# Mutations in a nanobody designed against a Lactococcus DUF771 domain-containing protein

Target, a DUF771 domain-containing protein from Lactococcus: MEQQMLTAQVTLVIPEDKVLIDKVEYQELKKSHLVTIDSMQEFCSYAGWSPDTMTKILLKPSIRNSIDIERNEEGWAYYGLGQGNHWWFLAEQAMDFIKNDLKKYIGK

Starting nanobody, numbered sequentially like the target: QVQLVESGGALVQPGGSLRLSCAASGFTVSNSLMRWYRQAPGKEREWVAGMFSSPGWISYEDSVKGRFTISRDDARNTVYLQMNSLKPEDTAVYYCNVRLRGNYWGQGTQVTVSS

In silico complex, binder last:
């Protein structure tokens, strides 16, 4: 494999209060700084699932008893059922669930 | 280094009042899920109250609603549990908890309600 090569030196100035990172790394860093996910709609936007499907999964007793913050010391989800309540989630644990556990429930 | 130190447990008569304190270090209580649990002899540890100011959440276990109040002092990085109308059934070791990546617990403080 032979290729002609041209080399040029370019100086890029990075402001002192800025750093260069790739887009994927920036998006992962941005997501990891969320403290909470404040709605079912937002949670589903990260998972790529519909709220109806996600709600059915999270209401299964085995899952709810594991993740409901009012039922389990290790819980990370508040079940915002009923009038005047809304779902919220501890963001880090919710994103870990999407990443590592959600695929177990694909196709029922 | 995350640390939680409870204090304020005492022997009190039924109907009395007591305020528990949880001094925190290594994290900021105002931006964390803070909880109180209790464990009576021979029983499993049970949730009592919790607060999380970011979503504005405060919740209580049914048997303590109206009698216990969770609060915090952000300047002192301390969480409180005000316990009123105490009953013998409230006798337990009370634990402060913070939910970060994992759970962190204090050493506990003994509350005894007895005539």
């Amino acid at each position: 494999m032979e290729q002609q090569m041209l080399t040029a030196q370019v100086t890029l100035v990075i402001p002192e209060d800025k750093v260069l990172i790739d887009k994927v790394e920036y998006q992962e860093l941005k997501k990891s700084h969320l403290v909470t996910i404040d709605s079912m709609q937002e949670f589903c936007s990260y998972a790529g699932w519909s709220p109806d499907t996600m709600t059915k999964i999270l209401l299964k007793p085995s899952i709810r008893n594991s993740i409901d913050i009012e039922r389990n010391e290790e819980g990370w989800a508040y079940y915002g059922l009923g009038q005047g309540n809304h779902w919220w989630f501890l963001a880090e644990q919710a994103m870990d669930f999407i990443k590592n556990d959600l695929k177990k429930y694909i196709g029922k | 280094q995350v640390q939680l130190v409870e204090s304020g447990g005492a022997l009190v008569q039924p109907g009395g009042s007591l305020r528990l304190s949880c001094a925190a270090s290594g994290f900021t209580v105002s931006n964390s899920l803070m909880r109180w649990y209790r464990q009576a002899p021979g029983k499993e540890r049970e949730w009592v109250a919790g607060m999380f100011s970011s979503p504005g959440w405060i919740s209580y276990e049914d048997s303590v609603k109206g009698r216990f109040t969770i609060s915090r002092d952000d300047a002192r990085n301390t969480v409180y549990l005000q316990m009123n109308s105490l009953k013998p059934e409230d006798t337990a070791v009370y634990y402060c908890n913070v939910r970060l990546r994992g759970n962190y617990w204090g050493q506990g403080t003994q509350v005894t309600v007895s005539s």

All structures and mutational effects described here are inferred by computation, and none is measured.

Step 1. The R101S variant should bind the target more tightly than the starting sequence. In the binder's CDR3, R101 forms a salt bridge with target E92, whereas serine only grazes the neighbouring helical residue Q93. Binder R99 gains a hydrogen bond to the backbone of target E73, and binder F52 loses contact with target V35. The smaller side chain may let CDR3 settle more favourably. R101S is carried forward into the parent sequence.

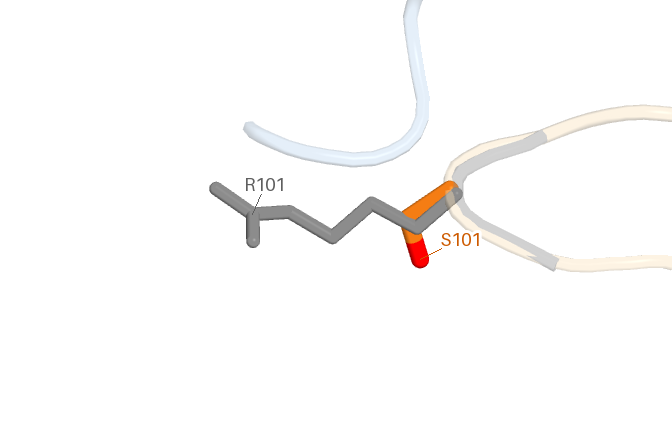
R101S, with the old binder laid onto the new pose and no target residue near enough to draw; close-ups show old side chains in gray, new ones in orange and target residues in blue. Throughout, dashed lines are the polar contacts of just the one model drawn; the discussion ignores those that don't recur across predictions.

Step 2. With W57L, predicted affinity worsens relative to the parent sequence. Binder W57, in CDR2, lies against target loop residues Y78 and W88. The variant cannot be placed reliably on the target, but leucine plausibly offers too little flat surface to these two rings. The mutation is dropped.

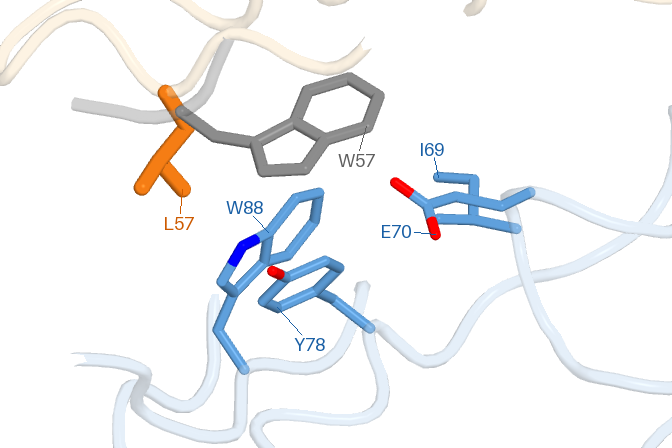
W57L laid onto the earlier pose, with target I69, E70, Y78 and W88.

Step 3. The N103P variant performs far worse than the parent sequence in the model and is discarded. Binder N103, in CDR3, hydrogen bonds to target E74 and to the backbone of E73. No dependable binding geometry emerges with proline, which has no hydrogen-bond donor and may also distort CDR3.

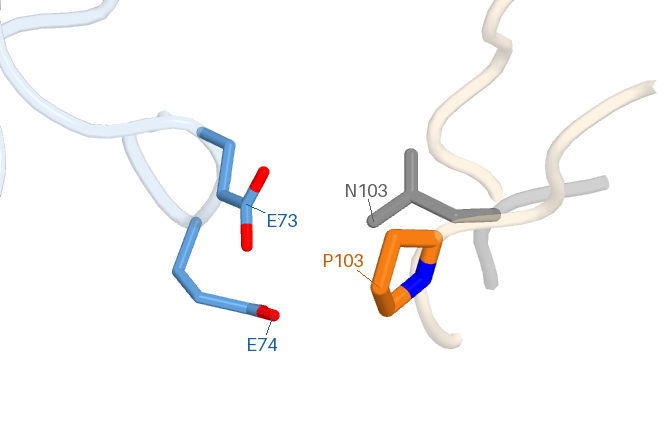
N103P beside target E73 and E74.

Step 4. The W57H variant is predicted to associate far less readily than the parent sequence. Its orientation is uncertain. Histidine keeps a ring, but a small, polar one that probably cannot replace tryptophan against target Y78 and W88. W57 stays.

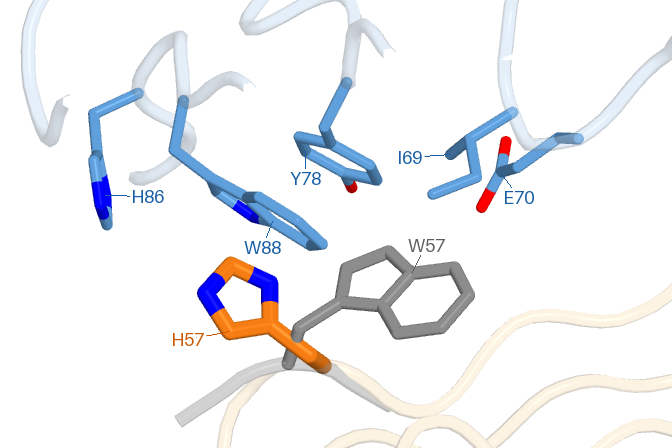
W57H among target I69, E70, Y78, H86 and W88.

Step 5. Variant W57M shows a computed loss in affinity and is not kept. Methionine is hydrophobic and flexible, yet gives no trustworthy complex. Together with the leucine result, this suggests that hydrophobicity alone does not satisfy target Y78 and W88.

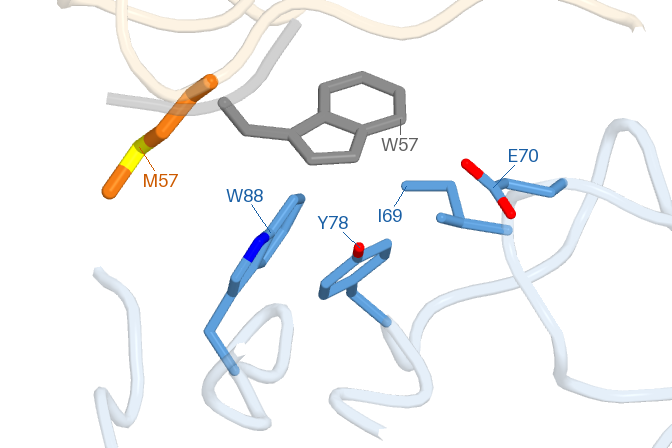
W57M laid onto the earlier pose, near target I69, E70, Y78 and W88.

Step 6. As a result of S32V, P55G and S101R together, much predicted affinity is lost. In the parent sequence, binder S32 (CDR1) has no persistent target contact, P55 (CDR2) rests on target W88, and S101 lightly brushes target Q93. Glycine removes the packing ring at 55, and arginine reverses step 1. Either could contribute, but the binding mode is unresolved and the effects cannot be separated. All three are dropped.

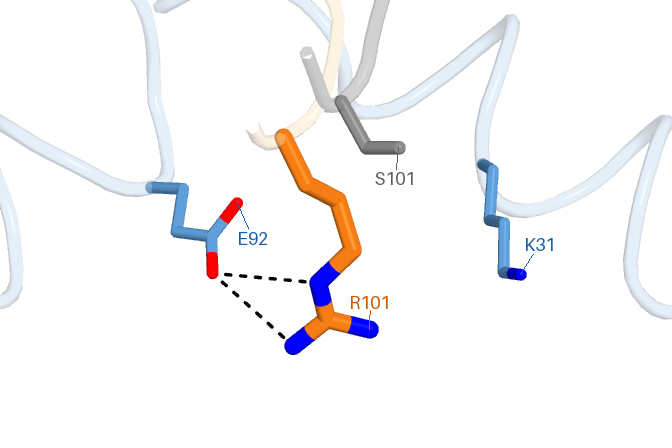
S101R with target K31 and E92.

Step 7. The N103T variant should bind less tightly than the parent sequence. Threonine can donate a hydrogen bond, but its shorter, branched side chain may not reach both target E73 and E74 as asparagine does. Its own contacts are uncertain, and N103 is retained.

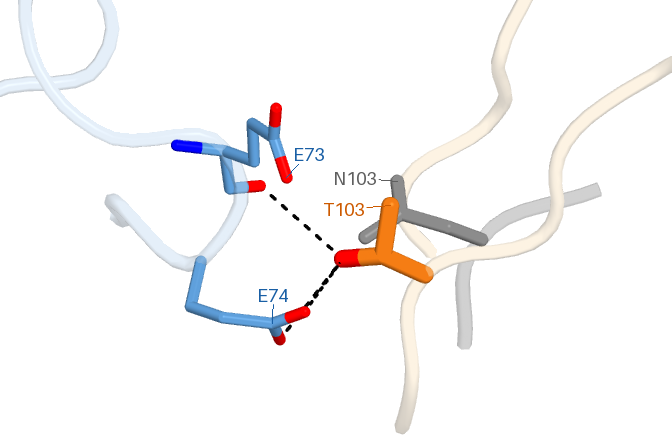
N103T next to target E73 and E74.

Step 8. With N103W, predicted affinity worsens sharply, and the model finds no convincing placement. A bulky indole seems poorly suited to a position where a compact amide bonds to the target's acidic E73–E74 loop. The parent sequence is unchanged.

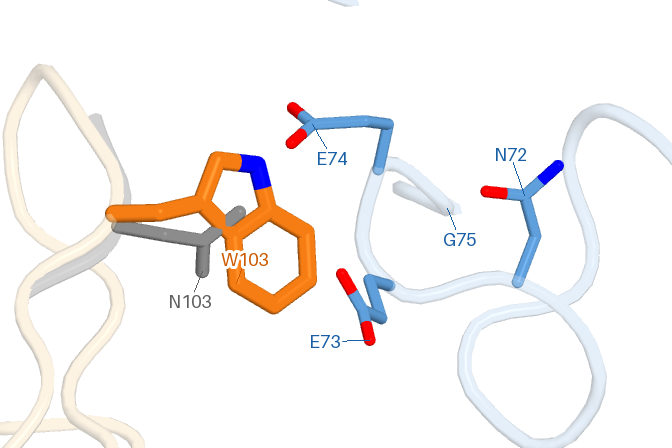
N103W laid onto the earlier pose, with target N72, E73, E74 and G75.

Step 9. The P55L variant performs better than the parent sequence in the model. Proline at this CDR2 position touches only target W88, while leucine also reaches loop residues T36 and D38, so broader packing is a likely source of the gain. Binder L33 and F52 pick up contacts with target W88 and L90, respectively. Binder R99 gains a salt bridge with target E74 and gives up its bond to the E73 backbone. P55L joins R101S in the parent sequence.

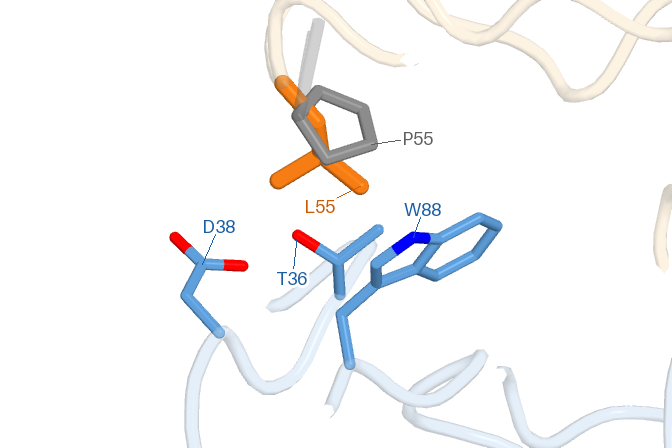
P55L with target T36, D38 and W88.

Step 10. The variant combining N31Q, F52S and L100Y is predicted to associate far less readily than the parent sequence. Beforehand, binder N31 (CDR1) touches target V35, F52 (CDR2) sits against target T36, W88 and L90, and L100 (CDR3) makes a backbone hydrogen bond to target Q93. The new arrangement is undetermined. Serine would remove much nonpolar surface at 52, although no mutation is isolated here. None is kept.

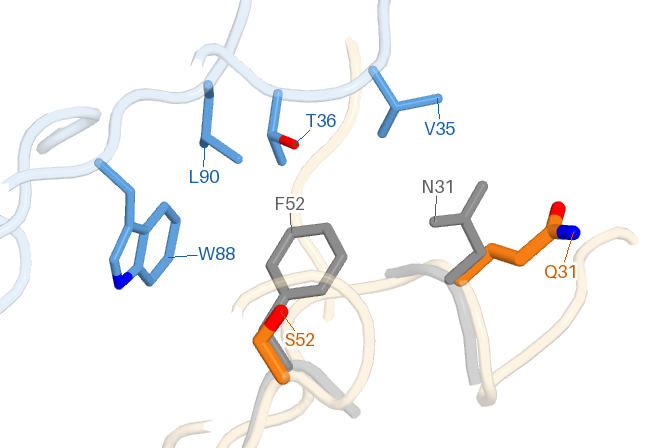
F52S and N31Q laid onto the earlier pose, with target V35, T36, W88 and L90.

Step 11. The W57R, S59K and N103R variant shows a large computed loss in affinity, lacks a credible pose and is discarded. It replaces the ring facing target Y78 and W88, the CDR2 serine that hydrogen bonds to target E70, and the amide bonded to target E73 and E74. Three added positive charges might seem to suit these glutamates, but apparently do not make up collectively for the original fit.

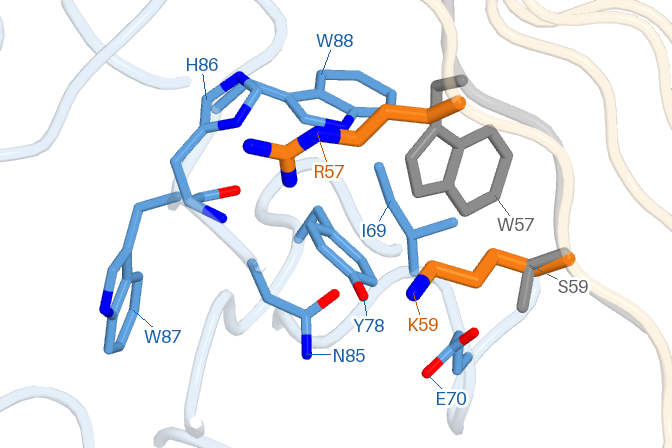
W57R and S59K laid onto the earlier pose, near target I69, E70, Y78 and W88.

Step 12. As a result of S59V, predicted affinity falls steeply. Valine lacks the hydroxyl that binder S59 offers target E70 and would put a nonpolar branch beside the carboxylate. No reliable complex is obtained, but the result suggests that this hydrogen bond matters. S59 stays.

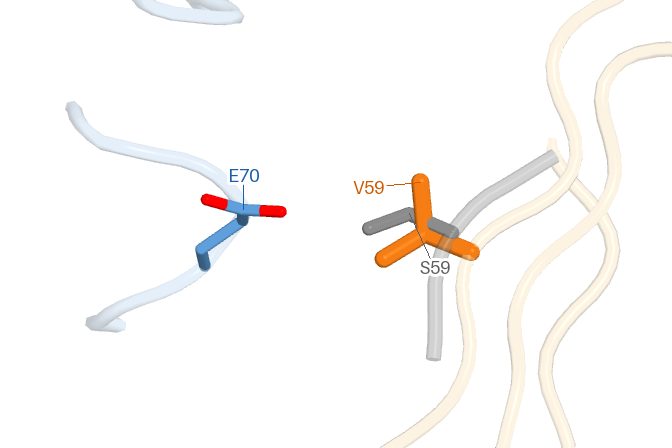
S59V beside target E70.

Step 13. The L100W variant should bind less tightly than the parent sequence. Binder L100 hydrogen bonds through the backbone to target Q93, whereas W100 makes no lasting target contact. Binder S101 also loses a hydrogen bond that it makes to target E92 in the parent sequence. The larger side chain may shift CDR3 away from this helix. The mutation is not adopted.

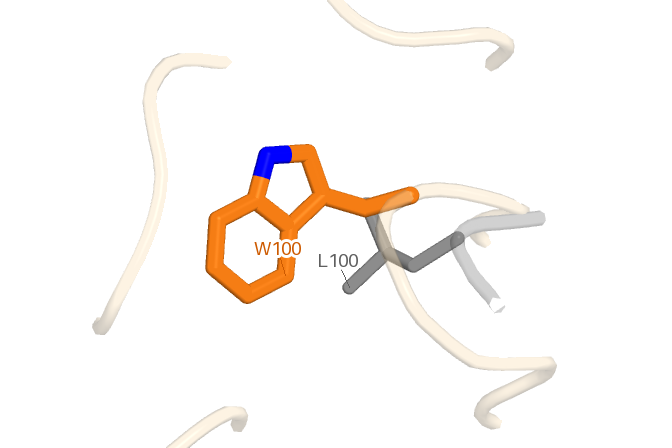
L100W, with no target residue close enough to draw.

Step 14. With L33V, S59Y and S101I, predicted affinity worsens greatly, and the set is rejected. In the parent sequence, binder L33 (CDR1) nestles against target I69, W88 and L90, S59 bonds to target E70, and S101 bonds to target E92 and Q93. Valine shortens the hydrophobic contact, while tyrosine and isoleucine add bulk at two small polar sites. The pose is uncertain, and individual contributions are unknown.

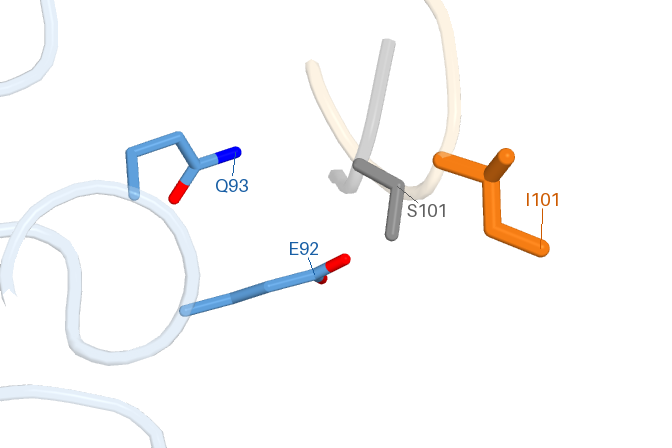
S101I laid onto the earlier pose, with target E92 and Q93.

Step 15. The W57L variant, now in the background containing L55, performs far worse than the parent sequence in the model. As in step 2, it cannot be positioned with confidence. The added packing at 55 apparently does not replace a ring against target Y78 and W88, and W57 is retained.

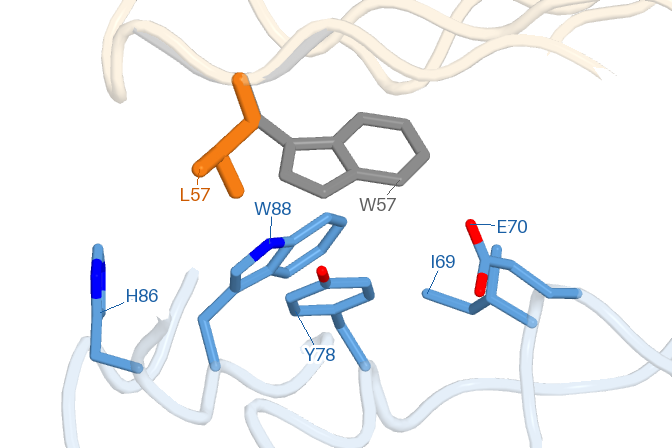
W57L laid onto the earlier pose, among target I69, E70, Y78, H86 and W88.

Step 16. The R99E variant is predicted to associate far less readily than the parent sequence. Binder R99, in CDR3, forms a salt bridge with target E74, hydrogen bonds to the E74 and G75 backbone, and lies against E74 and L90. Glutamate gives no well-defined complex, probably because it removes those donors and brings negative charge to an acidic loop. R99 stays.

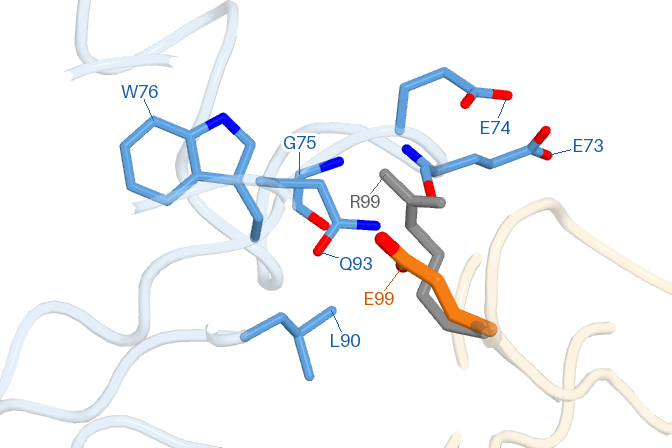
R99E with target E73, E74, G75, W76, L90 and Q93.

Step 17. The L55Q, R99Y and N103Q variant shows a large computed loss in affinity and is dropped. Glutamine puts a polar group where binder L55 meets target T36, D38 and W88. Tyrosine cannot form the salt bridge to target E74, and the longer amide at 103 may misalign with target E73 and E74. With no settled pose, the loss cannot be assigned to any one mutation.

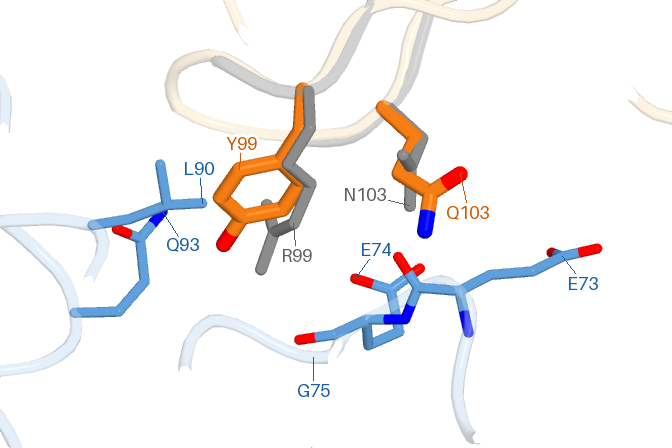
R99Y and N103Q laid onto the earlier pose, near target E73, E74, G75, L90 and Q93.

Step 18. As a result of F52L, W57Y and L100W together, predicted affinity is gained. Binder L52 keeps the contact with target W88 and reaches L34 in place of T36 and L90. Y57 preserves aromatic packing against target Y78 and W88 and adds a hydrogen bond to E70. W100 retains the backbone bond to target Q93 that it lost in step 13, and binder R35 gains a bond to the backbone of target I69. Tyrosine's ring and hydroxyl offer a plausible explanation, but the gain belongs to the combination, and L100W alone was unfavourable. All three are carried forward.

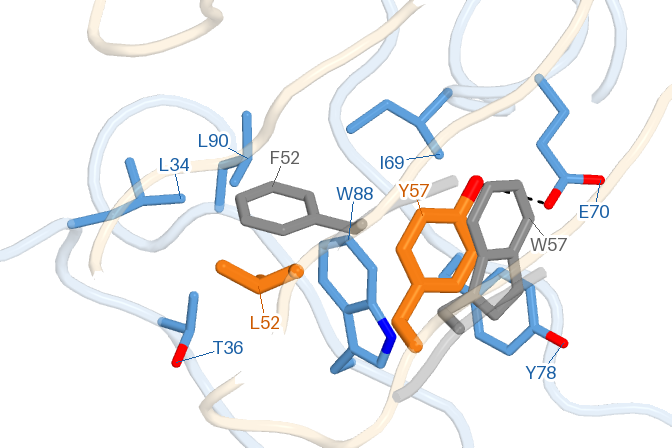
W57Y and F52L with target L34, T36, I69, E70, Y78, W88 and L90.

Step 19. The S101K variant should bind far less tightly than the parent sequence and is not kept. Binder S101 makes a backbone hydrogen bond to target Q93, and the lysine variant has no dependable pose. In line with the preference for serine over arginine in step 1, a long cationic side chain appears unsuitable here despite the nearby target E92.

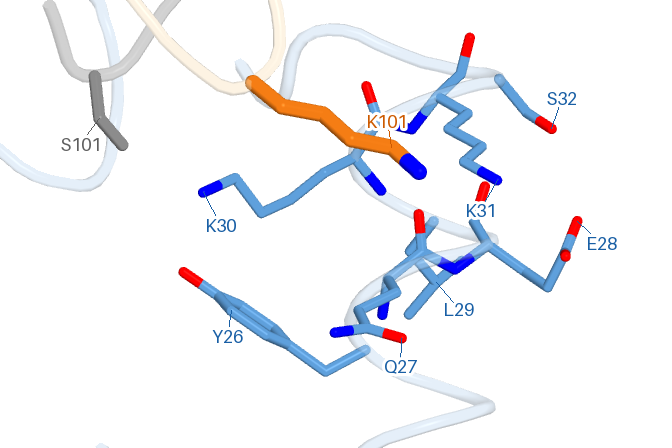
S101K laid onto the earlier pose, with target residues Y26 to S32.

The best design overall comes from step 18 and carries F52L, P55L, W57Y, L100W and R101S. It is predicted to bind far better than the starting nanobody, with moderate confidence in the modelled interface.

Final sequence: QVQLVESGGALVQPGGSLRLSCAASGFTVSNSLMRWYRQAPGKEREWVAGMLSSLGYISYEDSVKGRFTISRDDARNTVYLQMNSLKPEDTAVYYCNVRWSGNYWGQGTQVTVSS

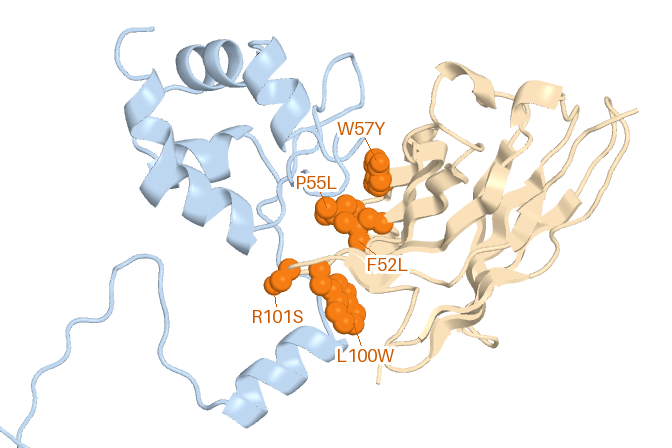
The final complex, with the target in pale blue, the binder in pale orange and side chains that differ from the start as orange spheres.

The predictions favour nonpolar packing around target W88, supplied by binder L33, L52, L55 and Y57. Leucine does better than proline at 55. Position 57 suits a large aromatic residue, tryptophan or, in the final combination, tyrosine, whereas leucine, methionine and histidine fare worse. Leucine at 52 and tryptophan at 100 have support only within that combination.

Along the target's acidic loop, the predictions favour precisely placed hydrogen-bond donors: serine at binder position 59 for E70, arginine at 99 for E74 and G75, and asparagine at 103 for E73 and E74. Binder R35, Y37, R45 and W105 also engage target E73 but were never varied. Near target E92 and Q93, a small serine is preferred at binder position 101. The changes to avoid are charge reversal at 99, loss of the hydroxyl at 59, replacement of the amide at 103, and long basic side chains at 101.